Client: A lone phenylalanine sits among lysines in this site on a DUF3806 domain-containing protein from Paenibacillus.

The target is: MEAYSLHEMVVHHTKLAIQIAETMGHTLDFSSESIHRVEDILDNYANDYTSHDDMIKPLDREVWPIAAIWGTYVGEVMRMELGERCSWEAVEGGYLLDAQGAKANPILKAFKRIVNGPEDNIFSFYDIIGKKMREHLN

The starting antibody Fv is: VH: QITLKESGPTLVKPTQTLTLTCTVSGFSLNDYDIHWIRQPPGKALEWLGVIDDDGFTIYNAAFMSRLTITKDNSKNQVVLTMNNMDPVDTATYYCARSGEDGWYFDYWGQGTLVTVSS VL: DIQMTQSPSSLSASVGDRVTITCKASQDIDDELAWYQQKPGKAPKLLIYDASDRYTGVPDRFSGSGYGTDFTFTISSLQPEDIATYFCQQDYTSPLTFGQGTKLEIK

Modelled complex:
């Protein structure tokens, strides 16, 4: 299968995030408040991940597609808030959010939130890194 | 005891790619940001870029087209890659740490002199 | 980019003298300025951060002041071991930028 265009990647994953969140009783409306709902959703995945025996824990390749859904949603909220000088970028092995040389990896952060737990809180990432990217653009 | 140490080649030919590794000890890459800074002989320090605990990077616009900073927390390493080296890139290269709330550098590596010549 | 301009570029003083070095930013940087000491062949050493806060273990003869664009670094009583180059650095915005340095020598 050919790789998605950047636009297709973002639309596909954010649509999945909204649809799956709805089944969980969460509304994702691209607000900053919805990032707290993503944190709650990721906490559920993290609890499921840590509840497995080491022998049957999900492999990294099984976690990355989940991280892509939620990390892309968080990244798109960040992009919308930062404005037109912020865009997605395809790189070797993944996707980054770029604001004129300030580059964030919300997909990696979502992965870390699932496998490492609350110390990799996604709202803290959104808030702190978003501020740093905004300061870089000023 | 907190240490950072730069390692890699000390001589590079023009157009080649420089790869430097910063190996850290005495602290976690999860808690601190790592910066790359260079000092051309007899000149002011130049900030190249930073990587934080989450892989967030900022590059100096003067270098961003040829600069990549990556890290591997399991190896306590941060890697600088700089493409298309030129003799003007001859400098001592440092890695240094900072907190996330203030980008001042309390610990530095010893530095490694990289000479770019044919 | 924010330009950091130091004065003087070099300075010669006697042990016990009060030494003053200035740093001027090309735009307002609040108090987000650090001072470093660098001895020949060595990495820089942090002395002052946030314009006036002394880093842990730094002798109290080193001090800093300023806000906005004009900053001052002072050694109240120069010691023989203070031979070095001193420079400022702003962390208000990226790219982080450094002063060109002031070389301090003992008479």

How do they meet?

Consultant: Mostly through CDR-H2, which pairs with a target strand and reaches the helices around that phenylalanine, F125. All structures and binding effects here are computed predictions, not measurements. Antibody residues carry H: or L:, target residues have no prefix, and numbering is sequential along each chain.

Client: What does H:Y59F+H:E100L do?

Consultant: H:Y59 pairs its backbone with G101 and rests against K103, while H:E100 grazes K132. Predicted affinity decreases sharply. No reliable pose emerges, so the cause stays open.

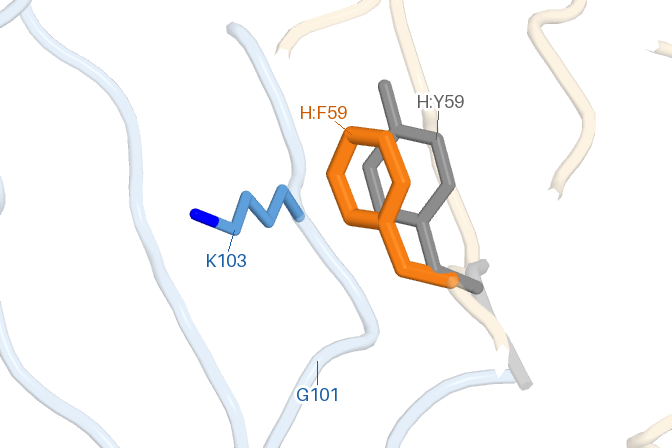
H:Y59F near G101 and K103, with the old side chain gray, the new one orange and target residues blue. Dashes in these pictures mark polar contacts in a single prediction; some don't hold up in repeat predictions, and the text doesn't count them.

Client: And H:D53Q+H:F56M?

Consultant: The H:D53 backbone hydrogen-bonds to K112, and H:F56 nestles among A102, K103, A104, I129, K132 and M133. This mutant badly underperforms in silico. Its placement is uncertain; losing the ring may matter, but the mutations cannot be separated.

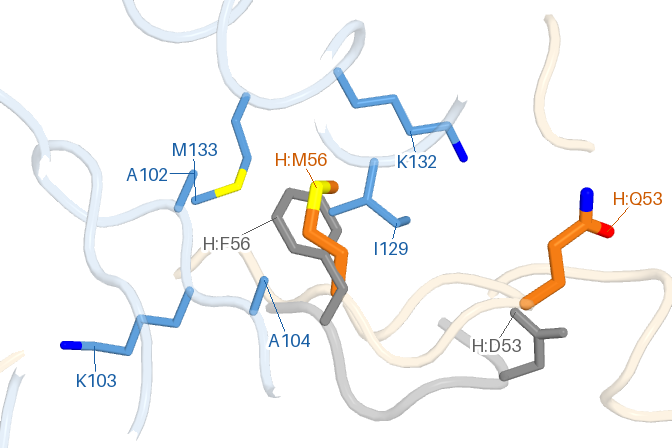
H:D53Q+H:F56M with A102, K103, A104, I129, K132 and M133.

Client: What about H:F56Y+H:T57W?

Consultant: H:F56 fills that largely nonpolar pocket, and H:T57 pairs backbones with K103. The modelled interaction gets much weaker. Without a dependable pose, a buried hydroxyl or excess bulk are only guesses.

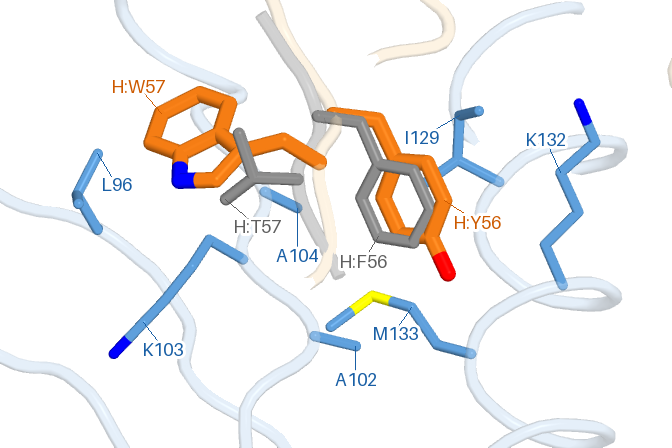
H:F56Y+H:T57W with L96, K103, I129 and M133.

Client: How does L:S94T fare?

Consultant: L:S94, in CDR-L3, hydrogen-bonds to the target's H136. Predicted affinity increases, and this becomes the parent sequence. Threonine keeps the bond, and framework residue H:M64 now meets Q100. The added methyl may steady the loop.

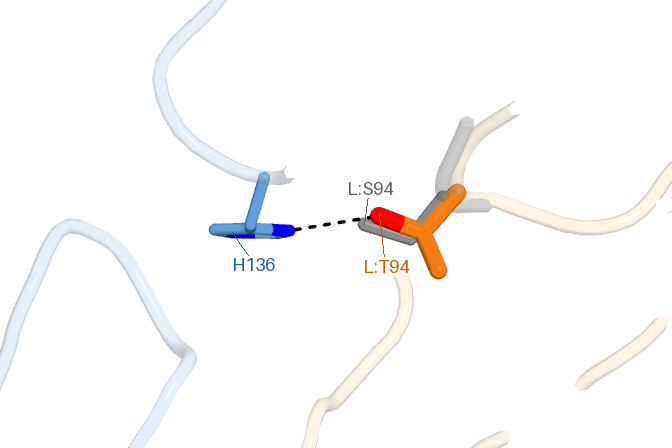
L:S94T beside target H136.

Client: What happens with H:D54E?

Consultant: H:D54 lies against K109 and F125 and forms salt bridges with K109 and K112, near the like-charged D120. The mutation is expected to hurt. Glutamate still bridges to K109 but loses K112 and the packing, although H:D52 gains a bridge to K132. The longer chain seems to fit poorly in this parent sequence.

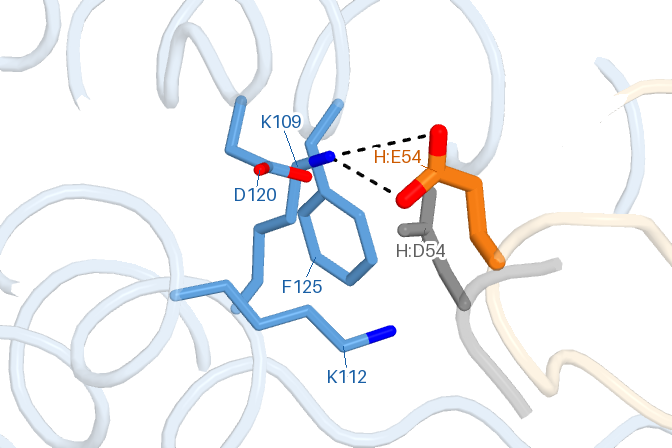
H:D54E among K109, K112, D120 and F125.

Client: And H:F56L?

Consultant: H:F56 occupies the pocket between strand and helix. Predicted affinity decreases steeply. Leucine touches the same residues, but H:D54 loses its K112 bridge and H:M64 leaves Q100, despite gains elsewhere. A flat ring probably fills this space better than a smaller, branched chain.

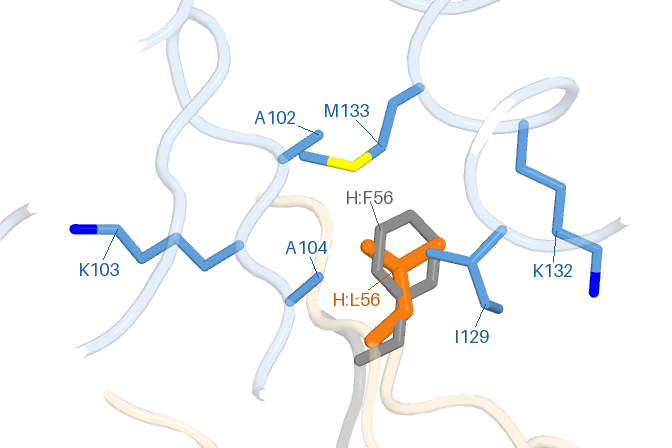
H:F56L amid A102, K103, A104, I129, K132 and M133.

Client: What comes of H:G55Y+L:Y92K?

Consultant: H:G55 only brushes K103, and L:Y92 has no lasting target contact. The mutant outperforms in silico and becomes the parent sequence. H:Y55 settles against target L108, while L:K92 makes no steady contact. Covering that leucine plausibly helps, though neither mutation is tested alone.

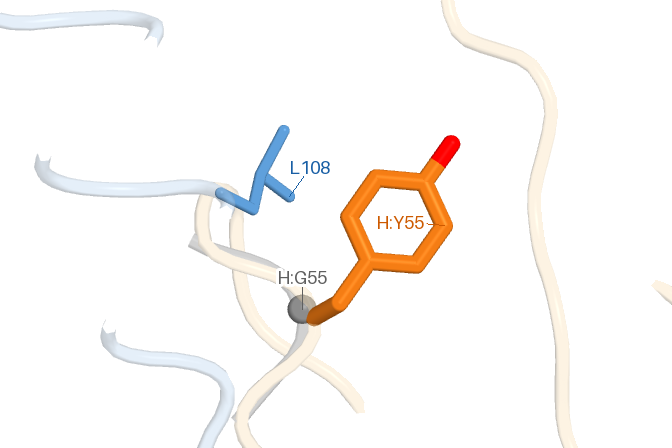
H:G55Y beside target L108.

Client: What about H:D54W?

Consultant: H:D54 still bridges K109 and K112. Predicted affinity is essentially unchanged, so the parent sequence stays. Tryptophan lies against S124, F125, I128 and I129, and this largely nonpolar contact may offset the lost salt bridges.

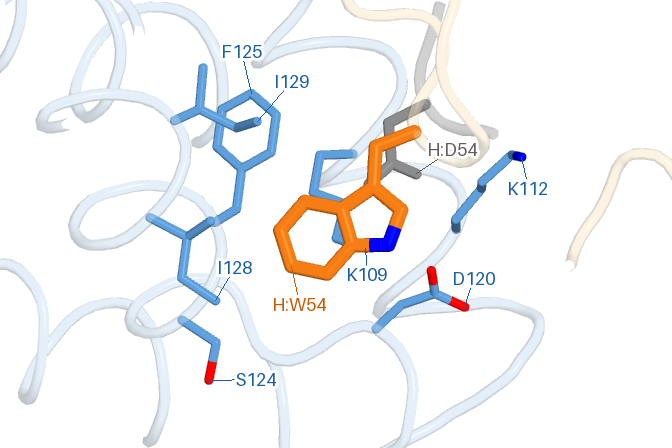
H:D54W with K109, K112, S124, F125, I128 and I129.

Client: And H:F56Q+H:Y59N?

Consultant: H:F56 sits in the pocket, and H:Y59 leans on K103. The modelled interaction gets far weaker. No trustworthy pose results, though burying a polar amide in that pocket would probably be costly.

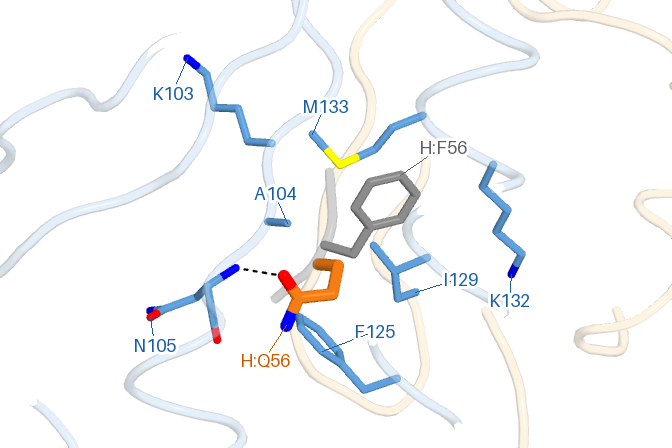
H:F56Q with K103, A104, F125, I129 and M133.

Client: What does H:Y59N do alone?

Consultant: H:Y59 contacts K103 and bonds to the G101 backbone. Predicted affinity decreases. Asparagine keeps the backbone bond, but the K103 contact goes, as does that of H:M64 with Q100. The ring may support this edge of the interface.

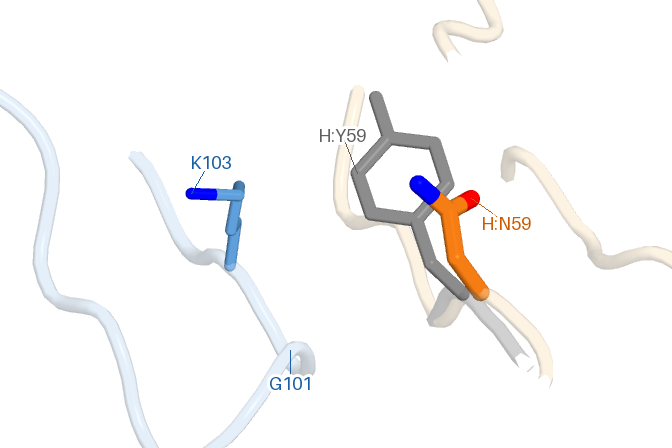
H:Y59N near G101 and K103.

Client: How about H:T57D+H:E100Y?

Consultant: H:T57 pairs with the K103 backbone; H:E100, in CDR-H3, now has no persistent contact. Together they are expected to hurt considerably. The pairing survives and H:Y100 finds no steady partner. H:Y55 gains bonds to N105 and K109 while H:D54 loses K109, a rearrangement that may be costly but cannot be assigned to either mutation.

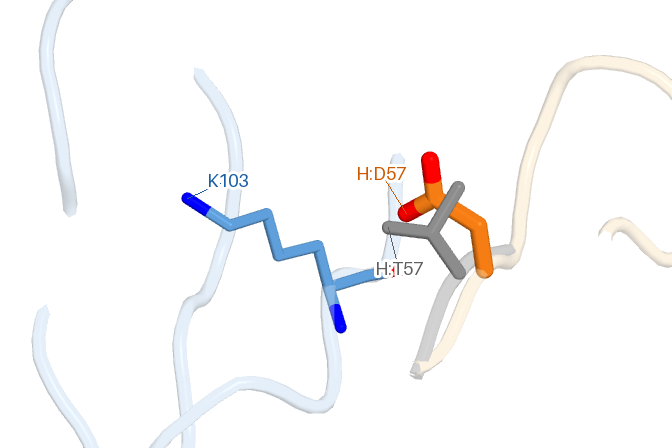
H:T57D beside K103.

Client: What does H:D54E do in the current parent sequence?

Consultant: H:D54 touches F125 and bridges K109 and K112, now with H:Y55 next door. Predicted affinity increases greatly, and the mutation is carried forward. Glutamate keeps those contacts and reaches I129, though H:I58 loses target H136. The neighbouring tyrosine may position the longer chain differently than glycine does, but L:Y92K is also new since the earlier attempt.

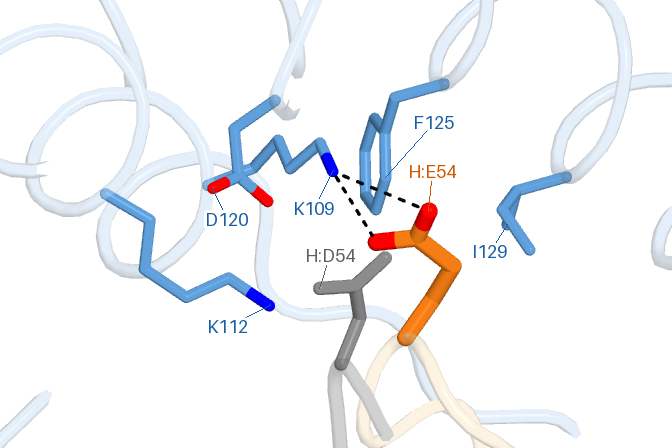
H:D54E among K109, K112, D120, F125 and I129.

Client: And H:E54K+H:F56Y?

Consultant: H:E54 bridges the lysines, and H:F56 fills the pocket. In silico, the mutant underperforms by a wide margin. It has no reliable pose; repulsion from K109 and K112 and a buried hydroxyl are both plausible causes.

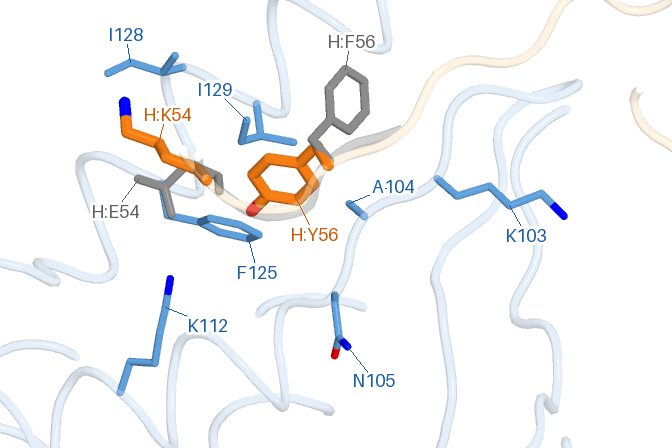
H:E54K+H:F56Y laid onto the parent sequence's pose, with K103, K112, F125 and I129.

Client: What about H:T57W+H:Y59T?

Consultant: H:T57 and H:Y59 pair with the backbone at K103 and G101, and the tyrosine also rests on K103. The modelled interaction gets much weaker. The pairing persists, H:W57 meets target L96 and K103, and H:T59 adds a bond to G101 but leaves K103. H:E54 loses K109 as H:Y55 moves against it, so the losses may outweigh the added contacts.

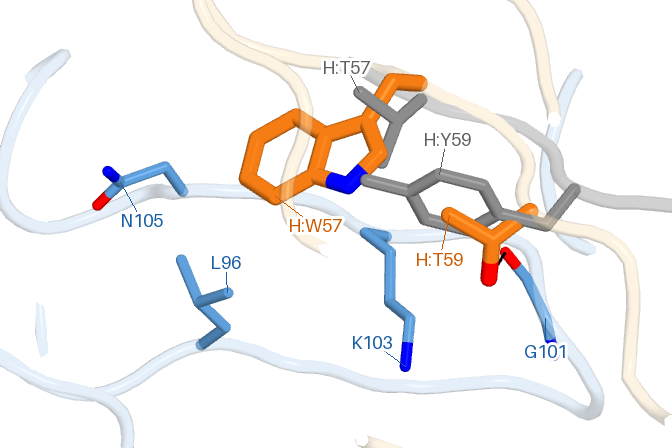
H:T57W+H:Y59T with L96, G101, K103 and N105.

Client: How does L:T94R fare?

Consultant: L:T94 by now only skims target H136. Predicted affinity holds about level, and threonine stays. Arginine merely brushes E135 and H136, probably too loosely for its charge to count.

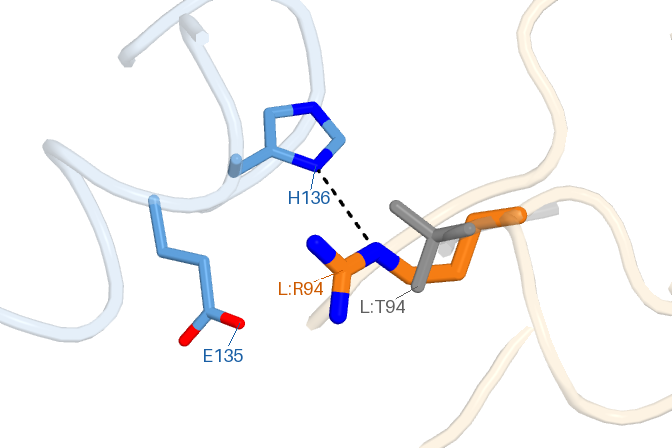
L:T94R near target E135 and H136.

Client: And H:Y59V?

Consultant: H:Y59 bonds to G101 and lies against K103. This mutation is expected to hurt. Valine retains those contacts, but the pose shifts: H:Y55 reaches N105, K109 and D120, and H:E54 loses K109. The larger ring may help keep the loop aligned.

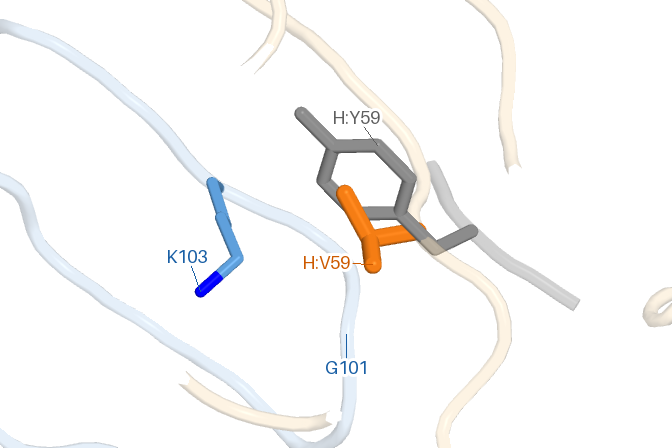
H:Y59V near G101 and K103.

Client: Which design comes out best overall?

Consultant: The one carrying H:D54E+H:G55Y+L:Y92K+L:S94T, which far outperforms the start in silico and has a confidently modelled interface.

Its sequence is: VH: QITLKESGPTLVKPTQTLTLTCTVSGFSLNDYDIHWIRQPPGKALEWLGVIDDEYFTIYNAAFMSRLTITKDNSKNQVVLTMNNMDPVDTATYYCARSGEDGWYFDYWGQGTLVTVSS VL: DIQMTQSPSSLSASVGDRVTITCKASQDIDDELAWYQQKPGKAPKLLIYDASDRYTGVPDRFSGSGYGTDFTFTISSLQPEDIATYFCQQDKTTPLTFGQGTKLEIK

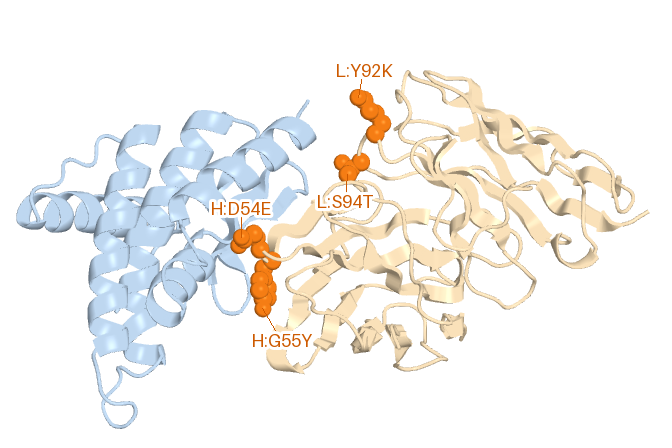
The whole final complex, target pale blue and binder pale orange, with side chains that differ from the start as orange spheres.

Client: So what does this target want from a binder?

Consultant: The predictions favor a CDR-H2 that pairs its backbone with K103 and G101 through H:T57 and H:Y59, and puts phenylalanine at H:56 into the pocket by I129 and M133. At H:54 they favor an acid bridging K109 and K112. Glutamate is preferred only with H:Y55, which covers target L108, and L:K92 present; tryptophan merely matches aspartate. Around this core, H:D52 bridges to K132, H:M64 meets Q100, and threonine or arginine suits L:94.

They argue against leucine at H:56, smaller side chains at H:59, and changes that pull H:54 away from K109. Other replacements at H:56 and H:57, and lysine at H:54, also fare poorly in the models, though only ever as parts of paired mutations.